Designing a Minibinder for YbjK, Mutation by Mutation

The target is the bacterial DNA-binding transcriptional regulator YbjK: MTAEALPGAGDERVHRVRRYDPDRRQRLVDTALEVIAEHGVIGATHRAIARAADVPLGSTTYHFASIDELLATVFTVHAERVAQALEERMREAPDRQAALDALARHLSADLLGSDRTLVLAVELYVAAARRPALRVVTQDWMERSRRALELHFDPVTARELDALVEGLVLHQFLSTDPMTPEQVRHALVRITR

The starting design is an 80-residue minibinder: DDEVSRLWMIRQVRESIKMYEAGAGNDEILAKKLEKIIKVATNPEIKRQARRLLRALRRGGISSEEVIRALRRLLRAIEA

Here is the predicted structure of the unmutated complex.
Amino acid sequence: MTAEALPGAGDERVHRVRRYDPDRRQRLVDTALEVIAEHGVIGATHRAIARAADVPLGSTTYHFASIDELLATVFTVHAERVAQALEERMREAPDRQAALDALARHLSADLLGSDRTLVLAVELYVAAARRPALRVVTQDWMERSRRALELHFDPVTARELDALVEGLVLHQFLSTDPMTPEQVRHALVRITR
Amino acid sequence: DDEVSRLWMIRQVRESIKMYEAGAGNDEILAKKLEKIIKVATNPEIKRQARRLLRALRRGGISSEEVIRALRRLLRAIEA
């Protein structure tokens, strides 16, 4: 018997207008990323996310006014986490050879180490192709990745390495005959001449 | 075995297990992956487990369940 829900229920519920909870917002973001990884952007509705997070539907609509806002927010968080991992590795690398080794580790550990990291990136790319508002997320991600690589490489090489890593990670994920670590390292070296 | 090589080998084996569990395993694809694992690995136990399964695949007659069990042994060797 939770009598607190009944006596004075109308007054108490009316006075509970402030529902902002930064911990709940963060849980919604993480839950939304999980829903997208499992069911795609098409499966990521306010109702589906609220159910998965075990919160009232009003909680999701309070924190995110639209599905577009929700997608932009959650994909920004995902892209920032991946970019931050690369930035740390490039900052810590003392020279170009260590940077290439660190880039191979980024591919193997950060991009392919999780079941869902690449899936979320592909979902973002498809969504951004159809939703121009998401293009800022993909553009910011690319710029951060390139700036991280520019700590060790000229801008042209950094742009080429960024694109090569995208192709390599996709093929490593999907191929039935993926390149070995030595072959991946060799490809990275070749692009830097 | 360094971290990049271990992660790469783990991925090959886990994806193979998933394919066989789903009824989509392919012995020729797996044999090719095992040949690459043998070249990549420096740990003799990993090489031995991979060679053992490769020989069984080449002989034929190995069931999907036997392949999965061998892959799980190989995975344990890589993760050890």
């Amino acid at each position: 018997m939770t009598a607190e829900a009944l006596p004075g229920a109308g007054d108490e519920r009316v006075h509970r207008v402030r529902r902002y909870d930064p911990d709940r917002r963060q849980r919604l973001v993480d839950t939304a990323l999980e829903v997208i990884a499992e069911h795609g952007v098409i499966g990521a509705t306010h109702r589906a996310i609220a159910r998965a997070a075990d919160v009232p539907l009003g909680s999701t609509t309070y924190h995110f006014a639209s599905i577009d806002e929700l997608l932009a927010t959650v994909f920004t968080v995902h892209a920032e986490r991946v970019a931050q991992a690369l930035e740390e590795r490039m900052r810590e690398a003392p020279d170009r050879q260590a940077a290439l080794d660190a880039l191979a580790r980024h591919l193997s550990a950060d991009l392919l180490g999780s079941d869902r990291t690449l899936v979320l990136a592909v979902e973002l790319y498809v969504a951004a192709a159809r939703r121009p508002a998401l293009r800022v997320v993909t553009q910011d991600w690319m710029e951060r990745s390139r700036r991280a690589l520019e700590l060790h490489f000229d801008p042209v090489t950094a742009r080429e390495l960024d694109a090569l890593v995208e192709g390599l990670v996709l093929h490593q994920f999907l191929s039935t005959d993926p390149m070995t670590p030595e072959q991946v390292r060799h490809a990275l070296v070749r692009i830097t001449r | 075995d360094d971290e990049v090589s271990r992660l790469w080998m783990i991925r090959q084996v886990r994806e193979s297990i998933k394919m066989y569990e789903a009824g989509a395993g392919n012995d020729e694809i797996l044999a090719k992956k095992l040949e690459k694992i043998i070249k990549v690995a420096t740990n003799p136990e990993i090489k031995r487990q991979a060679r053992r399964l490769l020989r069984a695949l080449r002989r034929g007659g190995i069931s999907s369940e036997e392949v999965i069990r061998a892959l799980r042994r190989l995975l344990r060797a890589i993760e050890a």

The site on the target has two parts. One is a helical stretch presenting Ala104, Arg105, Ser108, Ala109, Leu112 and Asp115. The other runs from helical Gln172 and Phe173 through a loop, Ser175 to Thr180, and on to Pro181. The binder's first helix spans both parts with Glu3, Val4, Leu7, Trp8 and Arg11, while its second helix meets the loop with Ile29, Lys36 and Val40.

All structures and outcomes here come from computation, with nothing measured at the bench. Each round mutates the best design so far, called the parent, and is judged against it.

Q: What does V4K do to the starting design in round 1?

A: It ranks far worse and is dropped. The binder's Val4 nestles against target Ala104, Arg105 and Pro181, whereas the lysine variant cannot be placed reliably on the target. A long, positive side chain probably suits neither this snug spot nor the neighbouring arginine.

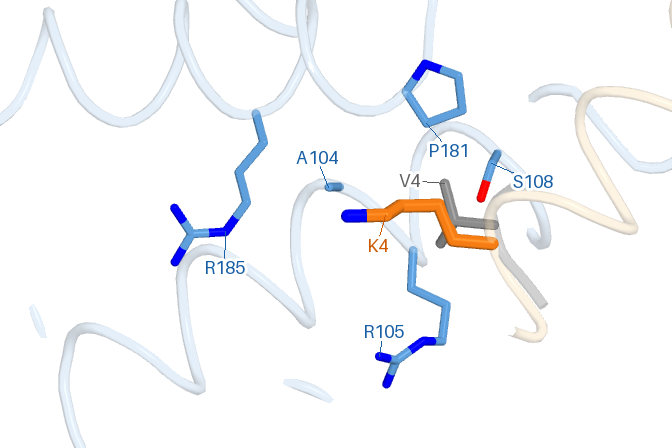
V4K among target Ala104, Arg105 and Pro181, with the old side chain in gray, the new one in orange and target residues in blue. Dashes in these pictures mark polar contacts in a single prediction; the text counts only contacts that most of the models share.

Q: How do I29A and K33L, both in the second helix, fare in round 2?

A: They are predicted to weaken binding, so the parent stays. The binder's Ile29 rests on target Thr176, which alanine hardly reaches. Position 33 trades a faint contact with target Thr176 for one with Pro178, and binder Gln12 settles against that proline. This round cannot tell which mutation costs more.

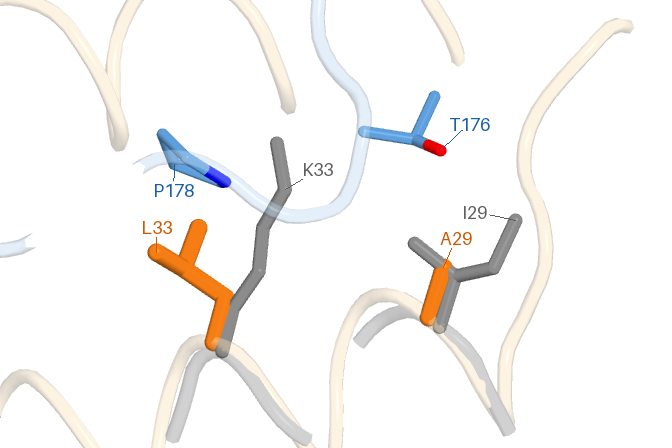
I29A and K33L beside target Thr176 and Pro178.

Q: Round 3 pairs W8L with I29T. What follows?

A: Predicted affinity decreases sharply, and neither mutation is kept. In the parent, Trp8 lies against target Met179, Thr180 and Pro181 and hydrogen-bonds to the Met179 backbone, while Ile29 covers target Thr176. The variant has no dependable bound structure. Leucine lacks tryptophan's broad ring and its hydrogen-bond donor, a plausible cause, though I29T may contribute.

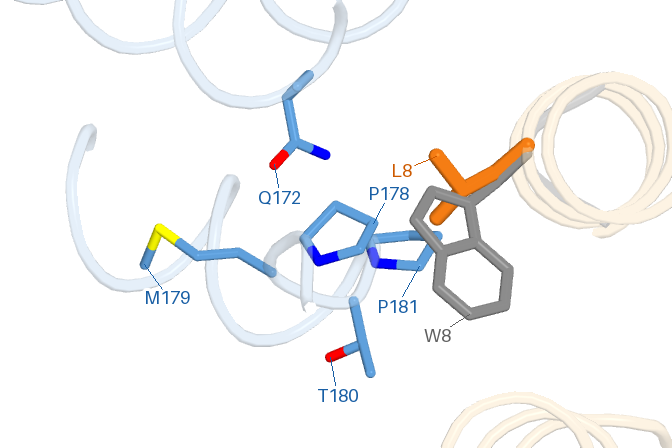
W8L, overlaid on the parent's pose, near target Met179, Thr180 and Pro181.

Q: What comes of L7N and R11F, both in the first helix, in round 4?

A: The variant ranks better and becomes the parent. The binder's Asn7 keeps leucine's contact with target Ser108 but gives up Ala109. Phe11 loses arginine's hydrogen bond to the target's Phe173 backbone, yet lies against Gln172 as well as Leu112 and Phe173. Binder Trp8 and Gln12 both gain hydrogen bonds to target Gln172, and Gln12 also meets Pro178. An aromatic ring plausibly suits this largely nonpolar patch, although the gain belongs to the pair.

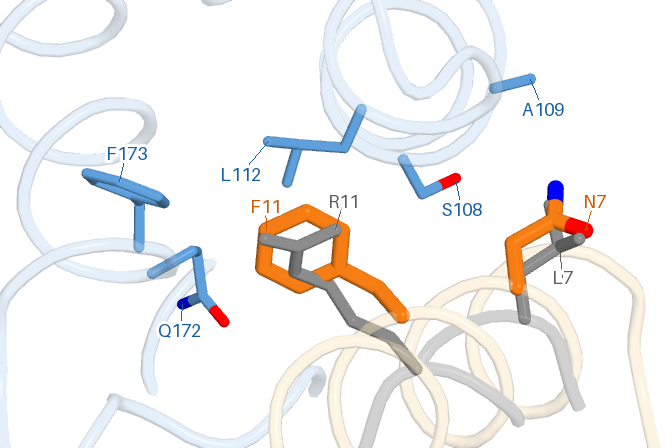
L7N and R11F with target Ser108, Ala109, Leu112, Gln172 and Phe173.

Q: Round 5 reverses two charges with E3R and E15K. What is the effect?

A: The pair is predicted to be harmless but no help, and the parent stays. The binder's Glu15 sits near the like-charged target Asp115; lysine removes that pairing and hydrogen-bonds to the target's Phe173 backbone. Meanwhile Glu3, which leans on target Arg105, becomes an arginine beside an arginine. One repulsion may simply replace another.

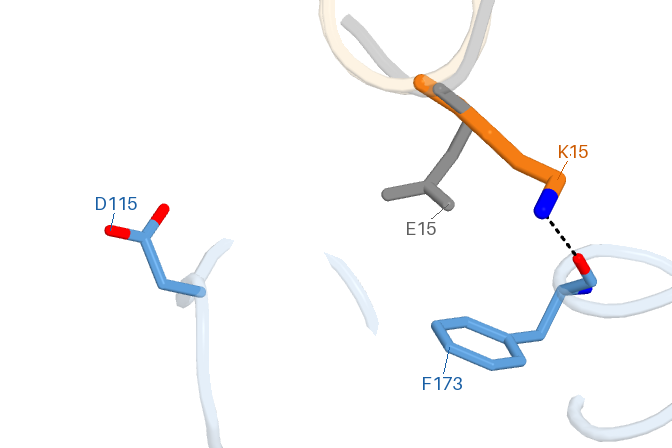
E15K near target Asp115 and Phe173.

Q: Where do M9L and F11R leave the design in round 6?

A: It is expected to be a weaker binder and is set aside. Binder position 9 has no lasting target contact either way. Arg11 touches target Leu112 and Phe173, hydrogen-bonds to the Leu112 backbone and forms a salt bridge with Asp115. However, target Gln172 loses its contact with the ring and its hydrogen bonds to binder Trp8 and Gln12. That arrangement appears to be worth more than the salt bridge.

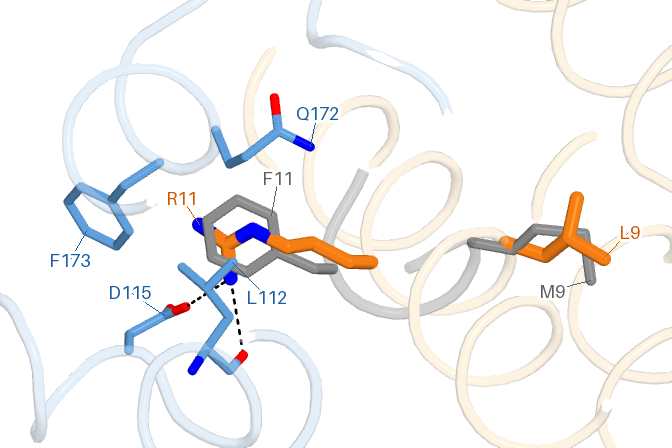
M9L and F11R with target Leu112, Asp115, Gln172 and Phe173.

Q: What does E15K do by itself in round 7?

A: Predicted affinity increases, and the mutation is carried forward. The binder's Lys15 only grazes target Phe173, so the likely benefit is the removal of a negative charge near target Asp115. Other contacts shift both ways: binder Asn7 gains a hydrogen bond to target Ser108, while Gln12 loses its bond to Gln172. By comparison, E3R seems to cancel this benefit in round 5.

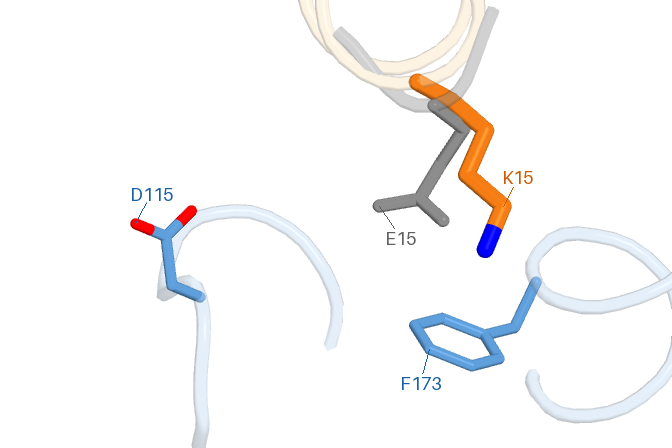
E15K alongside target Asp115 and Phe173.

Q: How does the design respond to E3A and Q12R in round 8?

A: It ranks far worse, leaving the parent in place. Binder Glu3 and Gln12 lie against target Arg105 and Pro178 respectively, and the variant finds no convincing way to sit on the target. Alanine removes an acid beside a positive residue, and arginine may crowd the loop, but neither explanation is tested alone.

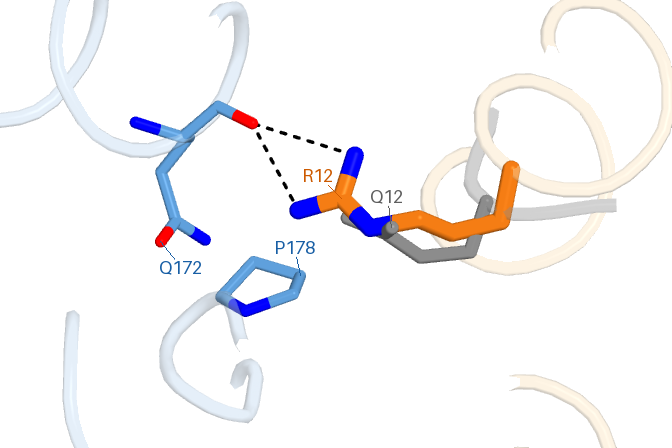
Q12R next to target Gln172 and Pro178.

Q: Round 9 tries S5N with K36A. What is the result?

A: The pair is predicted to be harmful and is dropped. Binder Asn5 makes fuller contact with target Pro181 than serine does. Lys36, though, holds the target loop through a salt bridge to Asp177, a hydrogen bond to the Pro178 backbone and contact with Thr180, and alanine merely brushes Thr180. That loss probably outweighs the added contact.

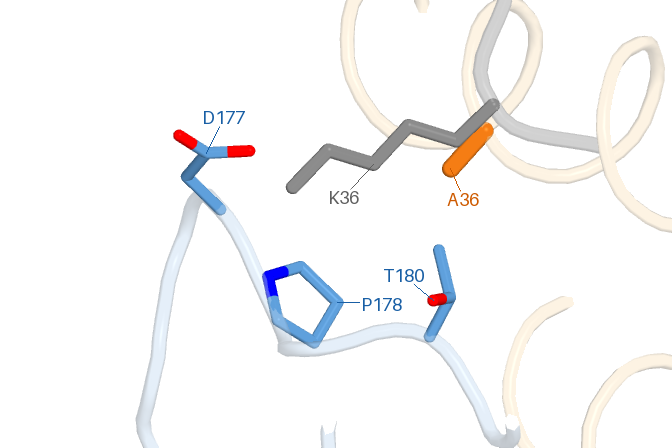
K36A facing target Asp177, Pro178 and Thr180.

Q: And V4A with K36S, in round 10?

A: These are predicted to weaken binding greatly, so the parent stands. Binder Ala4 no longer fills the space against target Ala104 and Arg105. Ser36 is polar but seems too short to replace lysine, scarcely reaching target Asp177. Both helices lose a foothold at once, which may explain the size of the drop.

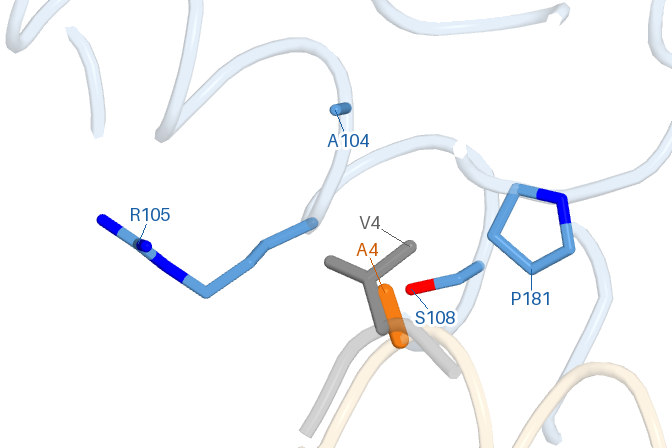
V4A with target Ala104, Arg105, Ser108 and Pro181.

Q: What happens when round 11 tests I29A alone?

A: It ranks about the same and is not adopted. Most of the contact with target Thr176 disappears, while binder Gln12 and Lys15 gain hydrogen bonds to target Gln172. Ile29 thus looks dispensable here. This casts some suspicion on K33L in round 2, although the parent differs.

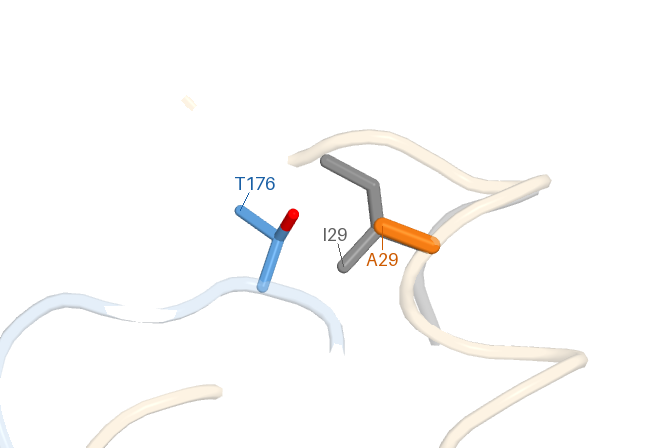
I29A beside target Thr176.

Q: Round 12 combines E3Y and W8L. How does it go?

A: The variant is expected to be a much weaker binder and is discarded. No trustworthy complex emerges. The parent's Glu3 contacts target Arg105, and its Trp8 links target Gln172 to the loop. Both W8L variants end this way, which points toward the tryptophan, though each carries a second mutation.

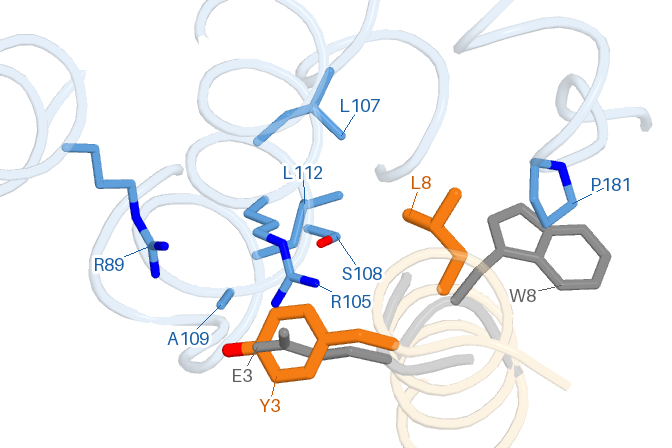
E3Y and W8L with target residues including Arg105, Ser108 and Pro181.

Q: What do E3I and K15E bring in round 13?

A: Predicted affinity decreases steeply, and the parent is retained. Binder Ile3 makes only glancing contact with target Arg105, where glutamate offers a complementary charge. Glu15 lies more fully against target Phe173 than lysine does, but it restores the acid removed in round 7. Less favourable charges at both positions are a reasonable explanation.

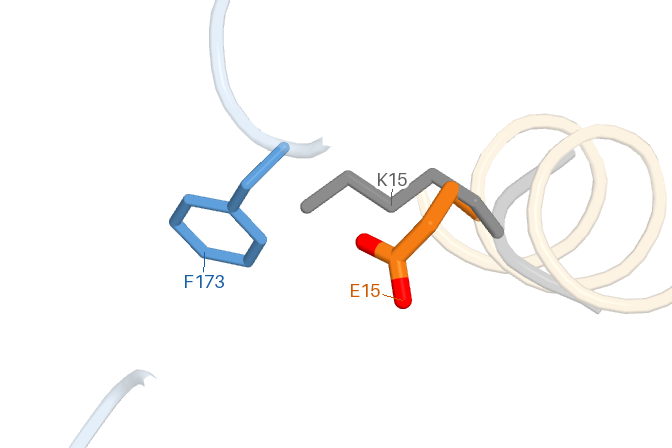
K15E next to target Phe173.

Q: How do F11Y and I29M compare with the parent in round 14?

A: The variant ranks worse and is not kept. Binder Met29 meets target Thr176 as isoleucine does. Tyr11 keeps target Leu112 and Gln172 but loses Phe173, suggesting that the added hydroxyl shifts the ring off part of its nonpolar seat.

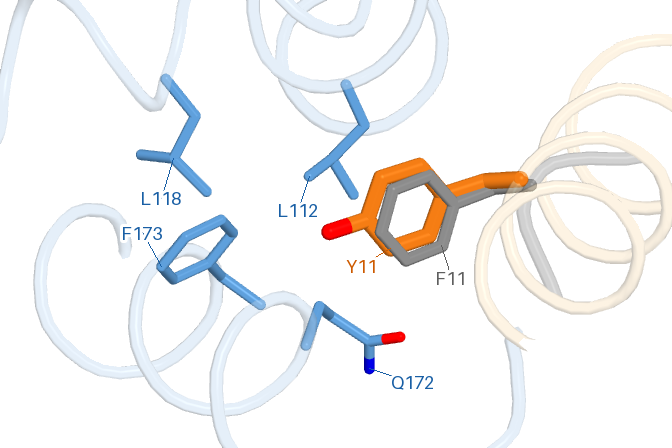
F11Y among target Leu112, Leu118, Gln172 and Phe173.

Q: What about F11V alone, in round 15?

A: It is predicted to be very harmful, so Phe11 stays. Valine reaches target Leu112 but neither Gln172 nor Phe173, and binder Trp8 loses its hydrogen bond to Gln172. Being hydrophobic is apparently not enough: the position seems to need the length and flat face of phenylalanine.

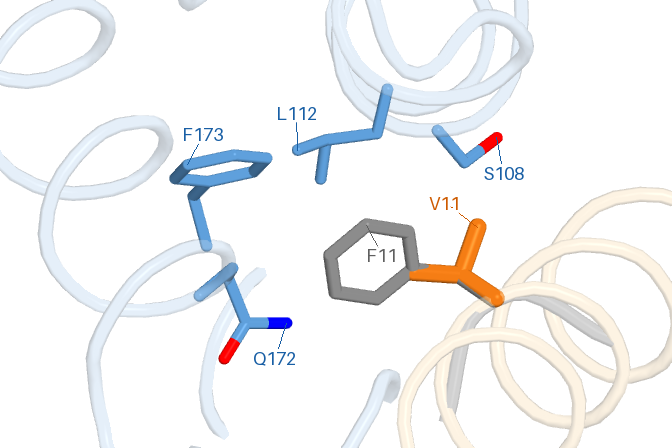
F11V with target Ser108, Leu112, Gln172 and Phe173.

Q: Round 16 places K33L and I37F in the second helix. What is the effect?

A: Together they are predicted to strengthen binding, and both join the parent. Their own contacts do not explain why: Leu33 touches target Pro178 less than lysine does, and position 37 has no persistent target contact before or after. Elsewhere, binder Trp8 regains target Met179 and Gln12 hydrogen-bonds to the side chain and backbone of target Gln172, while Asn7 loses its bond to Ser108. The effect may be indirect, through how the binder's helices fit together.

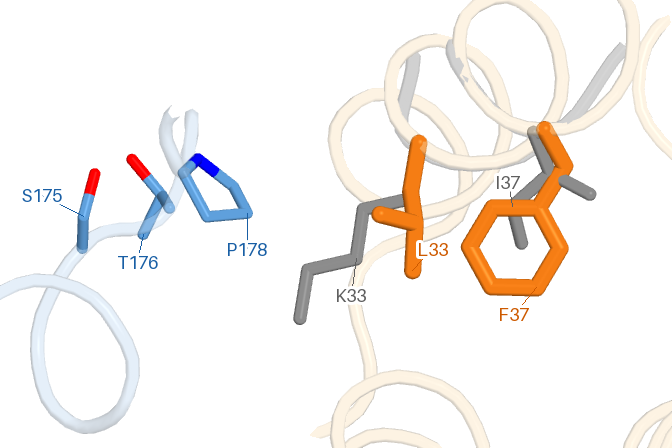
K33L and I37F with target Ser175, Thr176 and Pro178.

Q: How do F11V and K15R fare in round 17?

A: The design ranks far worse, and the parent holds. Binder Val11 again reaches only target Leu112. In this parent, Lys15 hydrogen-bonds to the target backbone at Gln172, Phe173 and Ser175, whereas arginine keeps only the Phe173 bond. Binder Trp8 and Gln12 also lose their bonds to the Gln172 side chain. Given round 15, F11V could account for much of the drop.

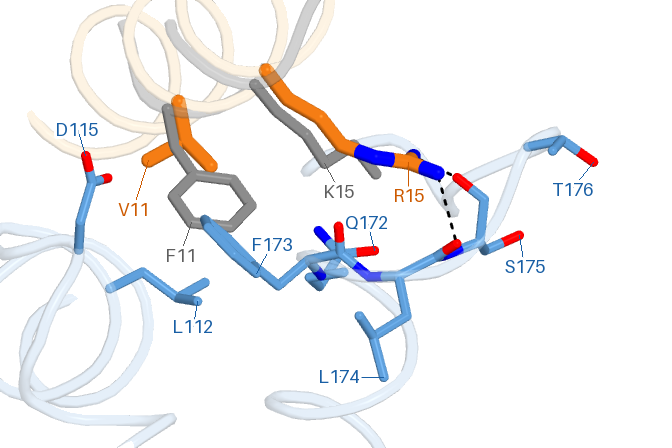
F11V and K15R near target Leu112, Asp115, Gln172, Phe173 and Ser175.

Q: What do W8H and V40T do in round 18?

A: They are predicted to weaken binding severely and are dropped. Binder His8 retains only target Pro181, losing tryptophan's hydrogen bonds to Gln172 and Met179 and its coverage of the loop. Thr40 gives up valine's contacts with target Thr180 and Pro181. Both mutations withdraw nonpolar surface from the same stretch, so they may share responsibility.

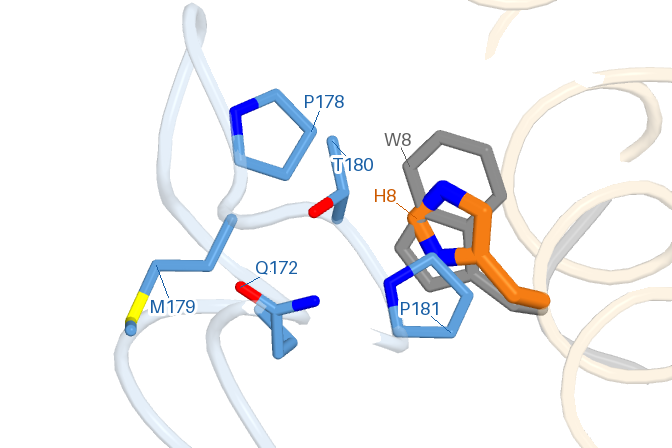
W8H with target Gln172, Pro178, Met179, Thr180 and Pro181.

The best design overall comes from round 16. It carries L7N, R11F, E15K, K33L and I37F, ranks far better than the start, and has a confidently predicted interface.

Its sequence is: DDEVSRNWMIFQVRKSIKMYEAGAGNDEILAKLLEKFIKVATNPEIKRQARRLLRALRRGGISSEEVIRALRRLLRAIEA

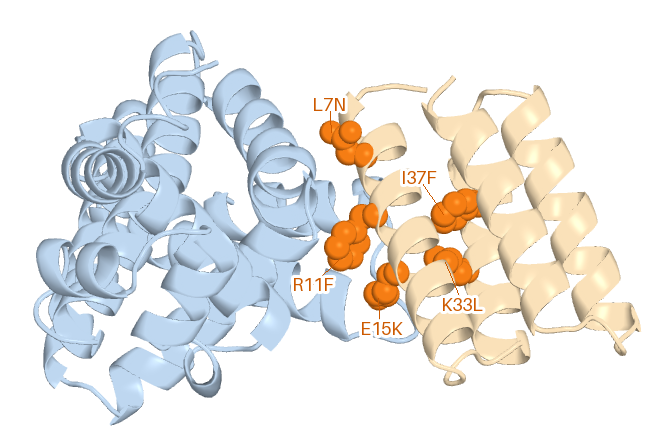
The final complex, with the target in pale blue, the binder in pale orange and side chains that differ from the start as orange spheres.

Against YbjK, the predictions favor a first helix built around two aromatic residues: Trp8 across the target's Met179 to Pro181, and Phe11 against Leu112, Gln172 and Phe173. Binder Gln12 joins Trp8 in hydrogen-bonding to target Gln172. Around this core they favor a compact, nonpolar Val4, an acidic Glu3 by target Arg105, and positive charge toward target Asp115, where binder Lys18 forms a salt bridge and Lys15 bonds to nearby target backbone.

On the second helix, the predictions favor Lys36 reaching target Asp177 and a nonpolar Val40 against Thr180 and Pro181. Binder Leu33 and Phe37 are supported only as a pair, Asn7 only alongside Phe11, and position 29 tolerates alanine. The clearest things to avoid are lysine at binder position 4, a small side chain at 11 and an acid at 15. Paired mutations also argue against shrinking Trp8 or Lys36, replacing Glu3, or putting tyrosine or arginine in place of Phe11.